Minibinder variants against a Flavobacteriaceae HEAT repeat protein

The target is a HEAT repeat-containing protein from Flavobacteriaceae.

Target sequence: MNNLNLDNILSNRLDKDFLIQLFQEQKEVHTAAIQVALSNKQPQAWRATWILTHCTSKNDSRIIPYISNFIEKIPKQKDGQQRETIKILDKMKLNDEQEGKLFDICMSIWENLAKAPAVRYLAFKFIHKTCQKYPELSGEMSFISQDQYLETLSPGIQKNVKKIIKTGK

Starting binder sequence: SVVDAMLELFLDNADTPDDAIRLAREYERFIEENPELTEQEKKILSAIAIVFIILYVYMPDMGDDF

Computed backbone of the complex, before any changes:
């Protein structure tokens, strides 16, 4: 990245594809977005998290140092930001401690019927993926599959969750 | 560090798109007027200003999607 050229930035029409490319190609821009995403400044933290979801690659080396920070922030975030943070973390290889912490957070999100169906669905998918890795979690899988947890889901999400439960995949 | 202090200053003091533009101009001036900044520091400060312009000026309010 060369020196700041604000006139050029402000004169250009920025679209989604350009923004994603900028964040993918410029390490310093990507890292600054991580710092904003982990801050308490709203709506900028939420916006930064959304951009990161679109520009973070599988096992992204730029995210690796911040995985634990992202996990620890989730309980304090609103539903939309939680959804995007879980999407970022789902792309990452987690150590056992990180996986366990995220699993517990996802269980809490799924159990809270007042939370948005989209974030509850991502929590469900992470729980299911983890239960597939560890047969001893079959009880947890049975618990989250109870009808009371499915009733408040939107129709499309409910159909997907029921399919996962029925197929055992 | 100077980078951490500048990041916090921006987060604490910019609320509107015009605030973000004004502070990004101050970053531009600060970089030009401070030759003791390393090239890495200049690069990081430039990146912070760009991120804030994107997040304050170009992105819509993206509250919950539902």
């Amino acid at each position: 990245m060369n020196n700041l050229n604000l006139d050029n930035i402000l004169s250009n029409r920025l679209d989604k594809d350009f923004l994603i490319q900028l964040f993918q190609e410029q390490k310093e821009v990507h890292t600054a977005a991580i710092q904003v995403a982990l801050s308490n400044k709203q709506p900028q933290a939420w916006r930064a998290t959304w951009i990161l979801t679109h520009c973070t690659s599988k096992n992204d080396s730029r995210i690796i140092p911040y995985i634990s920070n992202f996990i620890e922030k989730i309980p304090k975030q609103k539903d939309g930001q939680q959804r995007e943070t879980i999407k970022i973390l789902d792309k990452m290889k987690l150590n056992d401690e990180q996986e366990g912490k995220l699993f517990d957070i996802c269980m809490s999100i799924w159990e809270n019927l007042a939370k948005a169906p989209a974030v509850r669905y991502l929590a469900f998918k992470f729980i299911h993926k983890t239960c597939q890795k560890y047969p001893e979690l079959s009880g947890e899988m049975s618990f989250i599959s109870q009808d009371q947890y499915l009733e408040t889901l939107s129709p499309g999400i409910q159909k997907n969750v029921k399919k996962i439960i029925k197929t055992g995949k | 560090s100077v980078v951490d202090a500048m990041l916090e200053l921006f987060l604490d003091n910019a609320d509107t798109p015009d605030d973000a533009i004004r502070l990004a101009r101050e970053y531009e001036r600060f970089i030009e007027e401070n030759p003791e900044l390393t090239e890495q520091e200049k690069k990081i400060l430039s990146a912070i200003a760009i991120v804030f312009i994107i997040l304050y000026v170009y992105m819509p309010d993206m509250g919950d999607d539902f």

Every structure and binding effect described here is a computational prediction, not a measurement.

Trial 1 makes Y58W in helix 3 of the binder, and predicted binding is about unchanged. Y58 hydrogen bonds to the backbone of target I9 and L10 and rests against target L14. Tryptophan gives up those bonds but spreads over target R13, L14, F18 and L19, while binder I53 gains contact with target I9. The wider packing may offset the lost hydrogen bonds. The starting design remains the parent sequence.

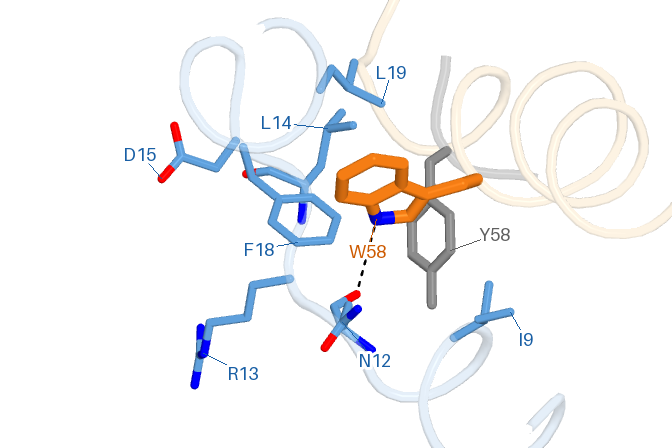
Y58W near target I9, R13, L14, F18 and L19, with the old side chain in gray, the new one in orange and target residues in blue. Dashes in these pictures mark polar contacts in a single prediction; the text follows the consensus of the predictions, so the two can differ.

Trial 2, P60D in the loop after binder helix 3, performs on a par with the parent sequence in silico. Proline only grazes target R47, whereas aspartate forms a salt bridge with it. A charge pair on a loop may gain little over leaving both groups in water. P60 stays.

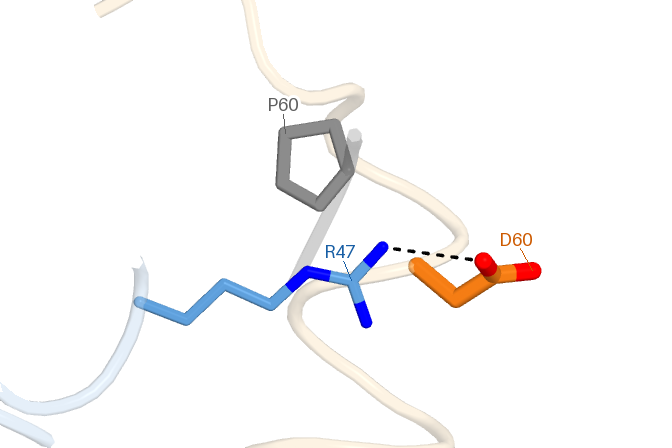
P60D beside target R47.

Trial 3 puts Y56V in binder helix 3, and the variant is predicted to bind more tightly. Both side chains lie against target Q44, and the backbone hydrogen bond from binder A14 to target K41 disappears. These contacts do not explain the gain, though a compact side chain may fit beside Q44 more easily than an aromatic ring. Y56V joins the parent sequence.

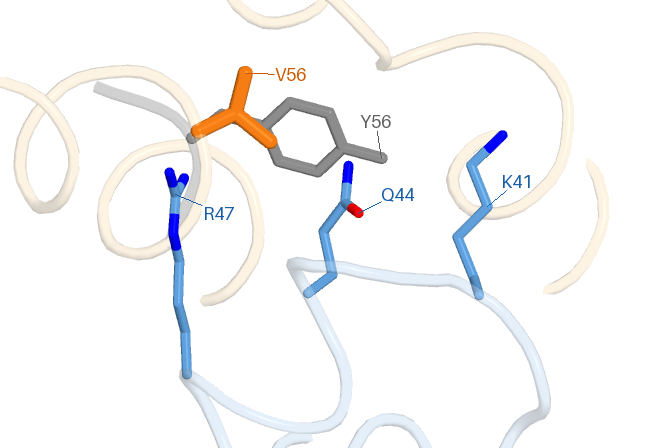
Y56V with target K41, Q44 and R47.

Trial 4 is A14Q, in the loop between binder helices 1 and 2, and it underperforms in silico. In the parent sequence, A14 now hydrogen bonds through its backbone to target Q44. Glutamine also bonds to Q44, so it reaches no new partner, and ordering its longer side chain may carry a cost. A14 is retained.

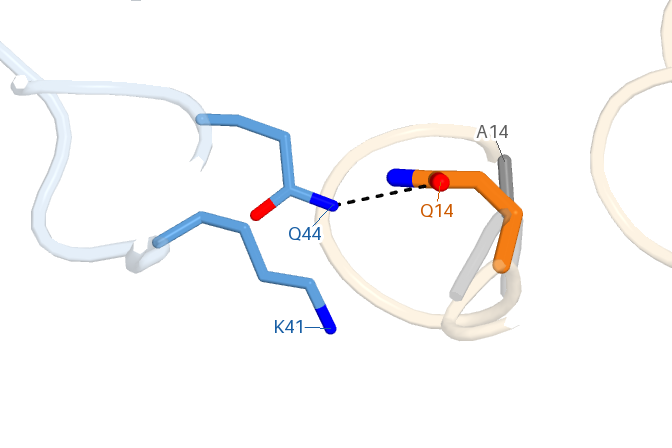
A14Q with target K41 and Q44.

Trial 5, L11A in binder helix 1, is expected to give a far weaker binder. L11 sits against target S39 and K41 and makes a backbone hydrogen bond to K41. With alanine, the binder cannot be placed reliably on the target, so its contacts are unknown. The bulk of leucine probably seats helix 1 on this target loop and helps align the backbone bond. The mutation is dropped.

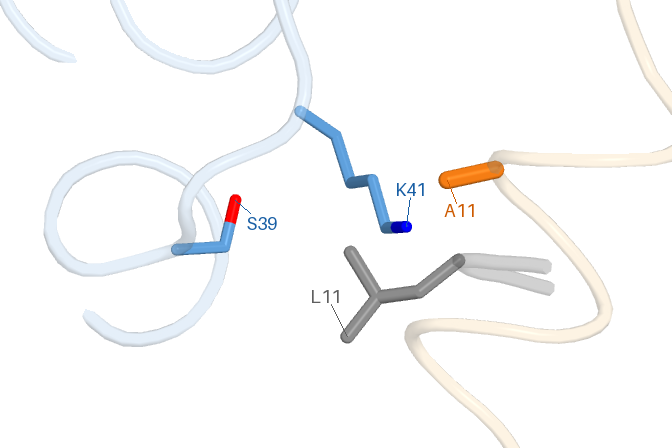
L11A with target S39 and K41.

Trial 6 introduces I54R in binder helix 3, and the variant is predicted to bind much more weakly. I54 meets the hydrophobic side chains of target L19 and F23, while the arginine variant yields no dependable model of the complex. The likely cause is the cost of burying a long, charged side chain against a nonpolar surface. I54 stays.

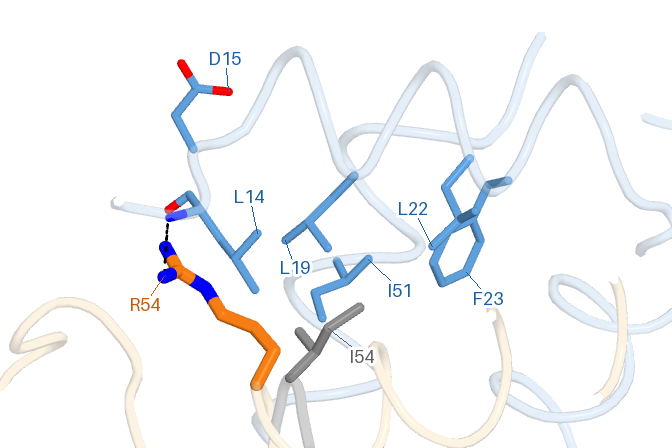
I54R among target L14, L19, L22, F23 and I51.

Trial 7, I44D in binder helix 3, outperforms the parent sequence in silico. Isoleucine makes only marginal contact with target E28, and aspartate puts a negative charge near that same acidic residue. Like charges ordinarily repel, so the contacts do not account for the improvement. I44D is carried forward, making the parent sequence I44D/Y56V.

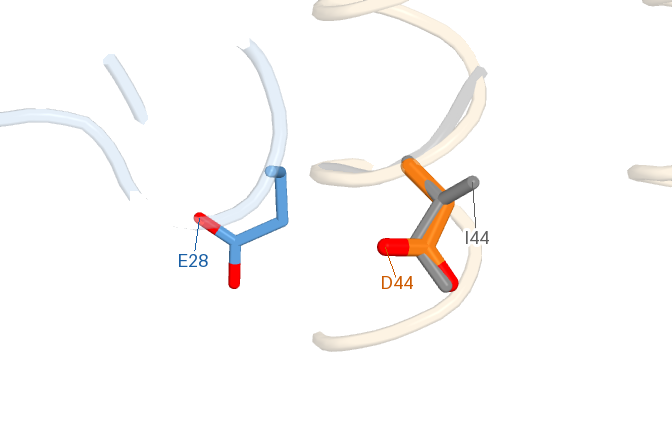
I44D beside target E28.

Trial 8 makes S46R in binder helix 3, with no appreciable change in predicted binding. Serine touches target L4, but arginine finds no lasting partner. Binder E28 loses its hydrogen bond to the backbone of target L6, and binder A49 leaves target L4. In exchange, binder I50, I53 and M59 gain contact with target L6, L10 and W50, respectively. The shifts appear to cancel, and S46 is kept.

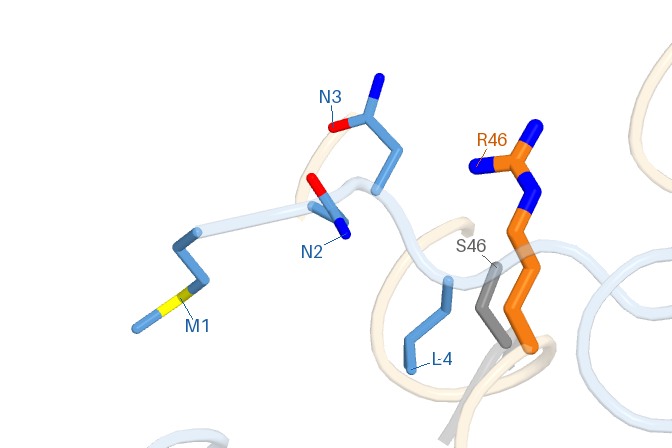
S46R near target M1, N2, N3 and L4.

Trial 9, V56A in binder helix 3, is expected to produce a weaker binder. Valine rests on target Q44, whereas alanine only brushes target Q44 and R47. A new contact between binder M62 and target W46 does not make up the difference. With valine ahead of both tyrosine and alanine, the site seems to prefer an intermediate size that still reaches Q44. V56 remains.

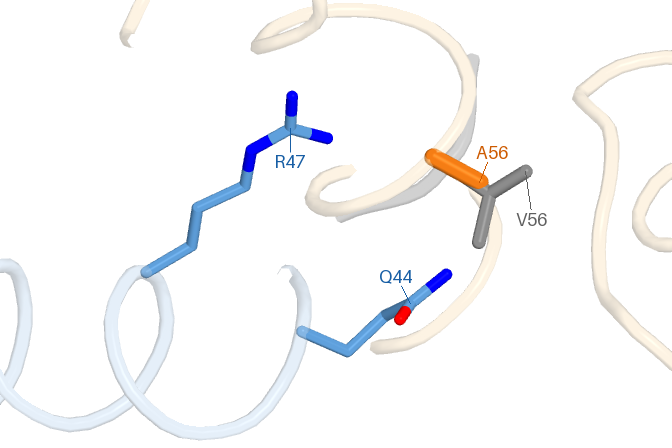
V56A with target Q44 and R47.

Trial 10 places L7E in binder helix 1, and it underperforms by a wide margin in silico. Leucine lies against target Q35, while glutamate makes only glancing contact with target A32 and Q35. Binder I50 also loses target L4. Although glutamine is polar, its methylene groups offer a packing surface, which a carboxylate that favors water probably covers poorly. L7 is retained.

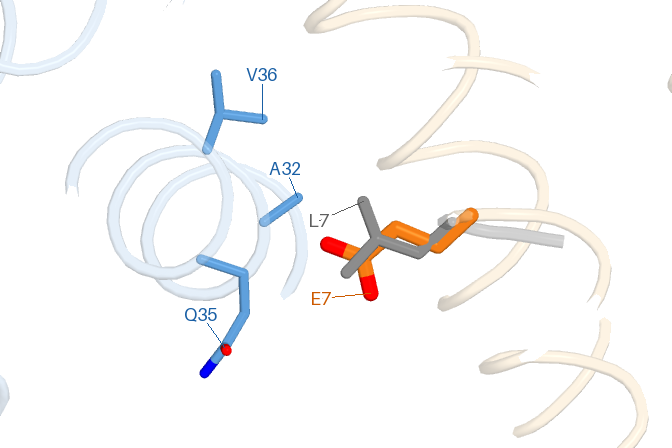
L7E with target A32, Q35 and V36.

Trial 11 tests F52K in binder helix 3, and this variant is predicted to bind more weakly. The phenyl ring covers target V36, whereas lysine only skims target K41 and Q44. Binder L11 picks up contact with V36, but binder Y58 loses a hydrogen bond to the backbone of target N12. Lost hydrophobic packing is the simplest explanation, and a positive charge near target K41 may add to the penalty. F52 stays.

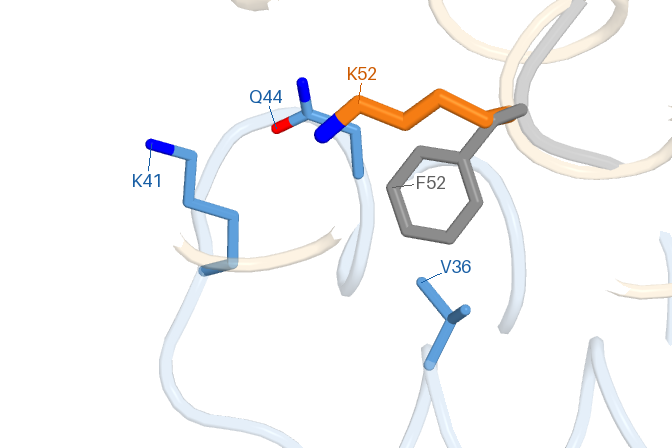
F52K with target V36, K41 and Q44.

Trial 12, Y27T in binder helix 2, is expected to give a much stronger binder. Tyrosine hardly engages target L4, while the smaller threonine settles against it. A short, branched side chain may let the target's N-terminal loop fit more closely, although this contact alone does not clearly explain so large a gain. The parent sequence becomes Y27T/I44D/Y56V.

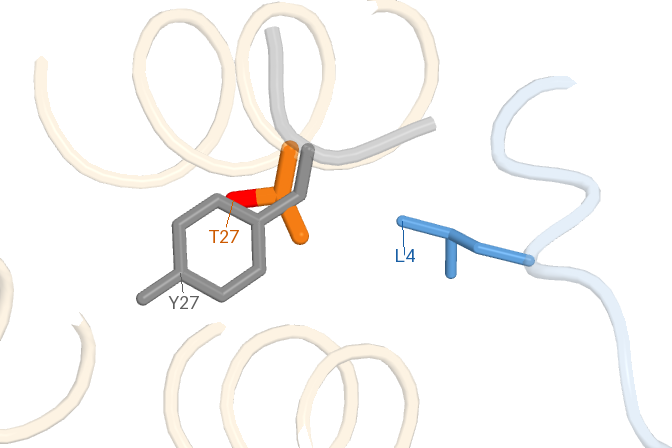
Y27T beside target L4.

Trial 13 applies Y58W to this parent sequence, and the two come out about level in silico. Here tyrosine hydrogen bonds to the backbone of target I9, L10 and N12 and touches L14, while tryptophan lies against target I9, L14 and F18. Binder M62 and F66 gain target L14 and W50, respectively, and binder V51 loses target F23. As in trial 1, packing seems to substitute for hydrogen bonding without a net benefit. Y58 is kept.

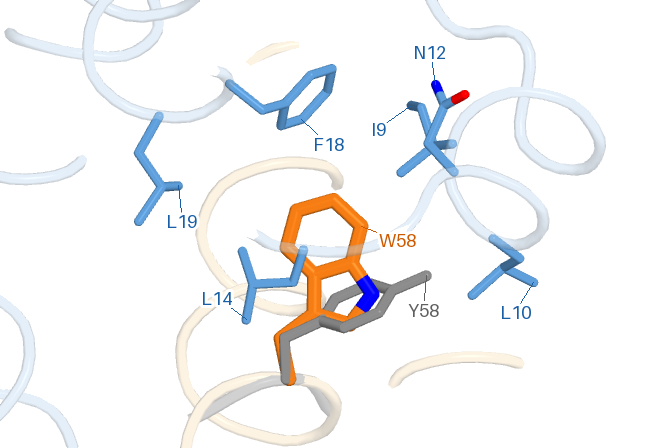
Y58W among target I9, L10, N12, L14, F18 and L19.

Trial 14, E39Q in binder helix 3, leaves predicted binding essentially as it was. Glutamate has no persistent contact with the target, and glutamine only just reaches target N3. Binder F66 gains target W50, while binder K43 and V51 lose target N2 and F23, respectively. The position is probably too peripheral for its charge to matter much. The mutation is not carried forward.

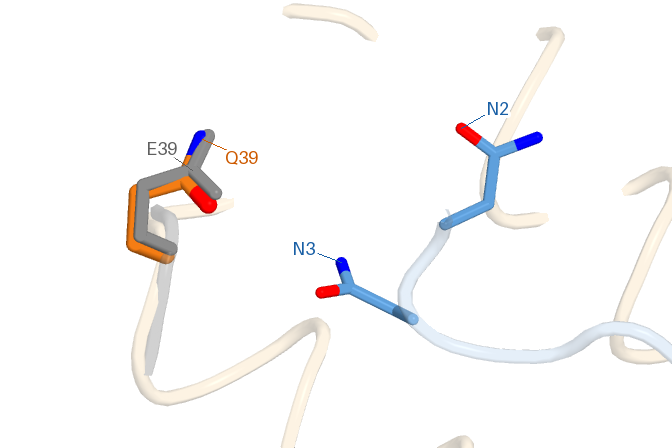
E39Q near target N2 and N3.

Trial 15 makes A49F in binder helix 3, and the variant is expected to bind about as well as the parent sequence. Alanine contacts target L4, and phenylalanine contacts target L6 instead. Binder E28 likewise moves from L4 to L6, and binder I53 gains target I9, while binder K43 and S46 lose their packing against target N2 and L4. The ring seems to redistribute contacts along the target's N-terminus without improving the fit. A49 stays.

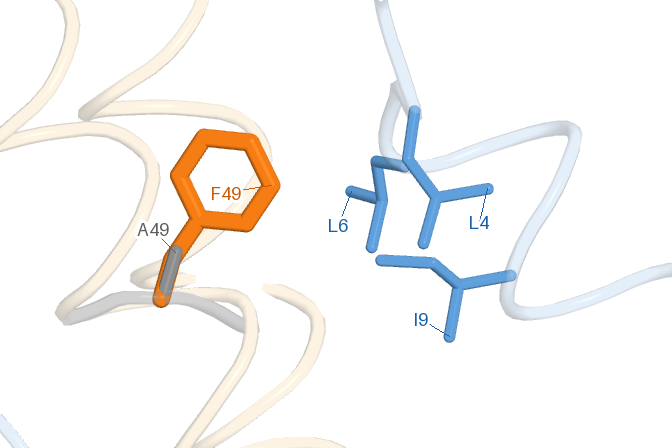
A49F with target L4, L6 and I9.

Trial 16, A24L in binder helix 2, underperforms the parent sequence in silico. Alanine touches target L6, and leucine reaches both L6 and L10, but the neighbors rearrange. Binder R25 loses its packing against L6, binder E28 and A49 lose target L4, and binder E28 and I50 gain L6. Binder E28 also ends up near the like-charged target D7. The added bulk may displace this target segment at a cost greater than the new packing repays. A24 is retained.

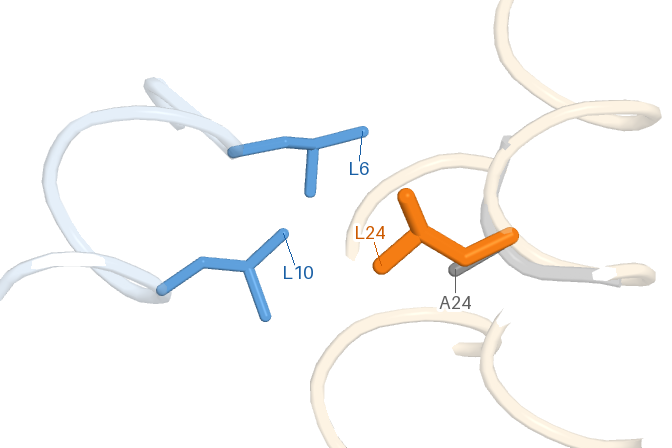
A24L with target L6 and L10.

The best design overall is Y27T/I44D/Y56V. It is predicted to bind much more tightly than the starting design, and its interface is modelled with confidence.

Final binder sequence: SVVDAMLELFLDNADTPDDAIRLARETERFIEENPELTEQEKKDLSAIAIVFIILVVYMPDMGDDF

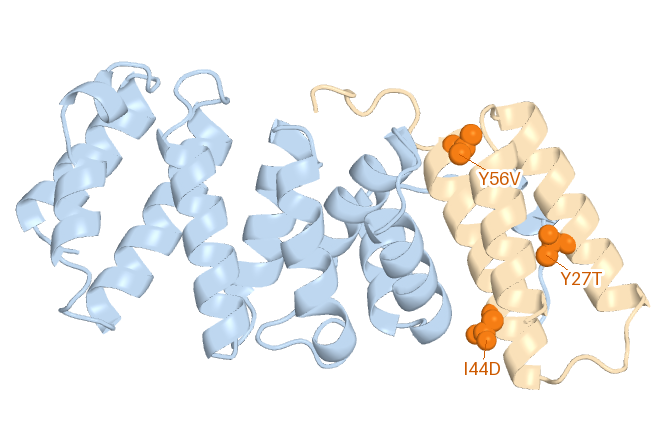
The final complex, with the target in pale blue, the binder in pale orange and the Y27T/I44D/Y56V side chains as orange spheres.

Against this target, the predictions favor a hydrophobic face on binder helix 3, supported by leucines on helix 1. Binder I54 on target L19 and F23, L11 on target S39 and K41, and L7 on target Q35 are the most sensitive positions tested, followed by F52 on target V36. Each appears to need a sizable nonpolar side chain. Binder I50, V51 and L55 extend that face, and binder D15, R25 and D64 form modelled salt bridges with target K41, D7 and R47, respectively, though no trial mutates them.

Elsewhere on the binder, the predictions favor compact residues: threonine at 27 against target L4, alanine at 24 against target L6, and valine at 56 and alanine at 14 beside target Q44. Aspartate is preferred to isoleucine at 44 for unclear reasons, and position 58 accepts tyrosine or tryptophan. The changes to avoid are charges like those tried at binder positions 7, 52 and 54, truncation to alanine at 11 or 56, and added bulk at 14 or 24. An extra salt bridge or a larger ring does not by itself bring tighter predicted binding.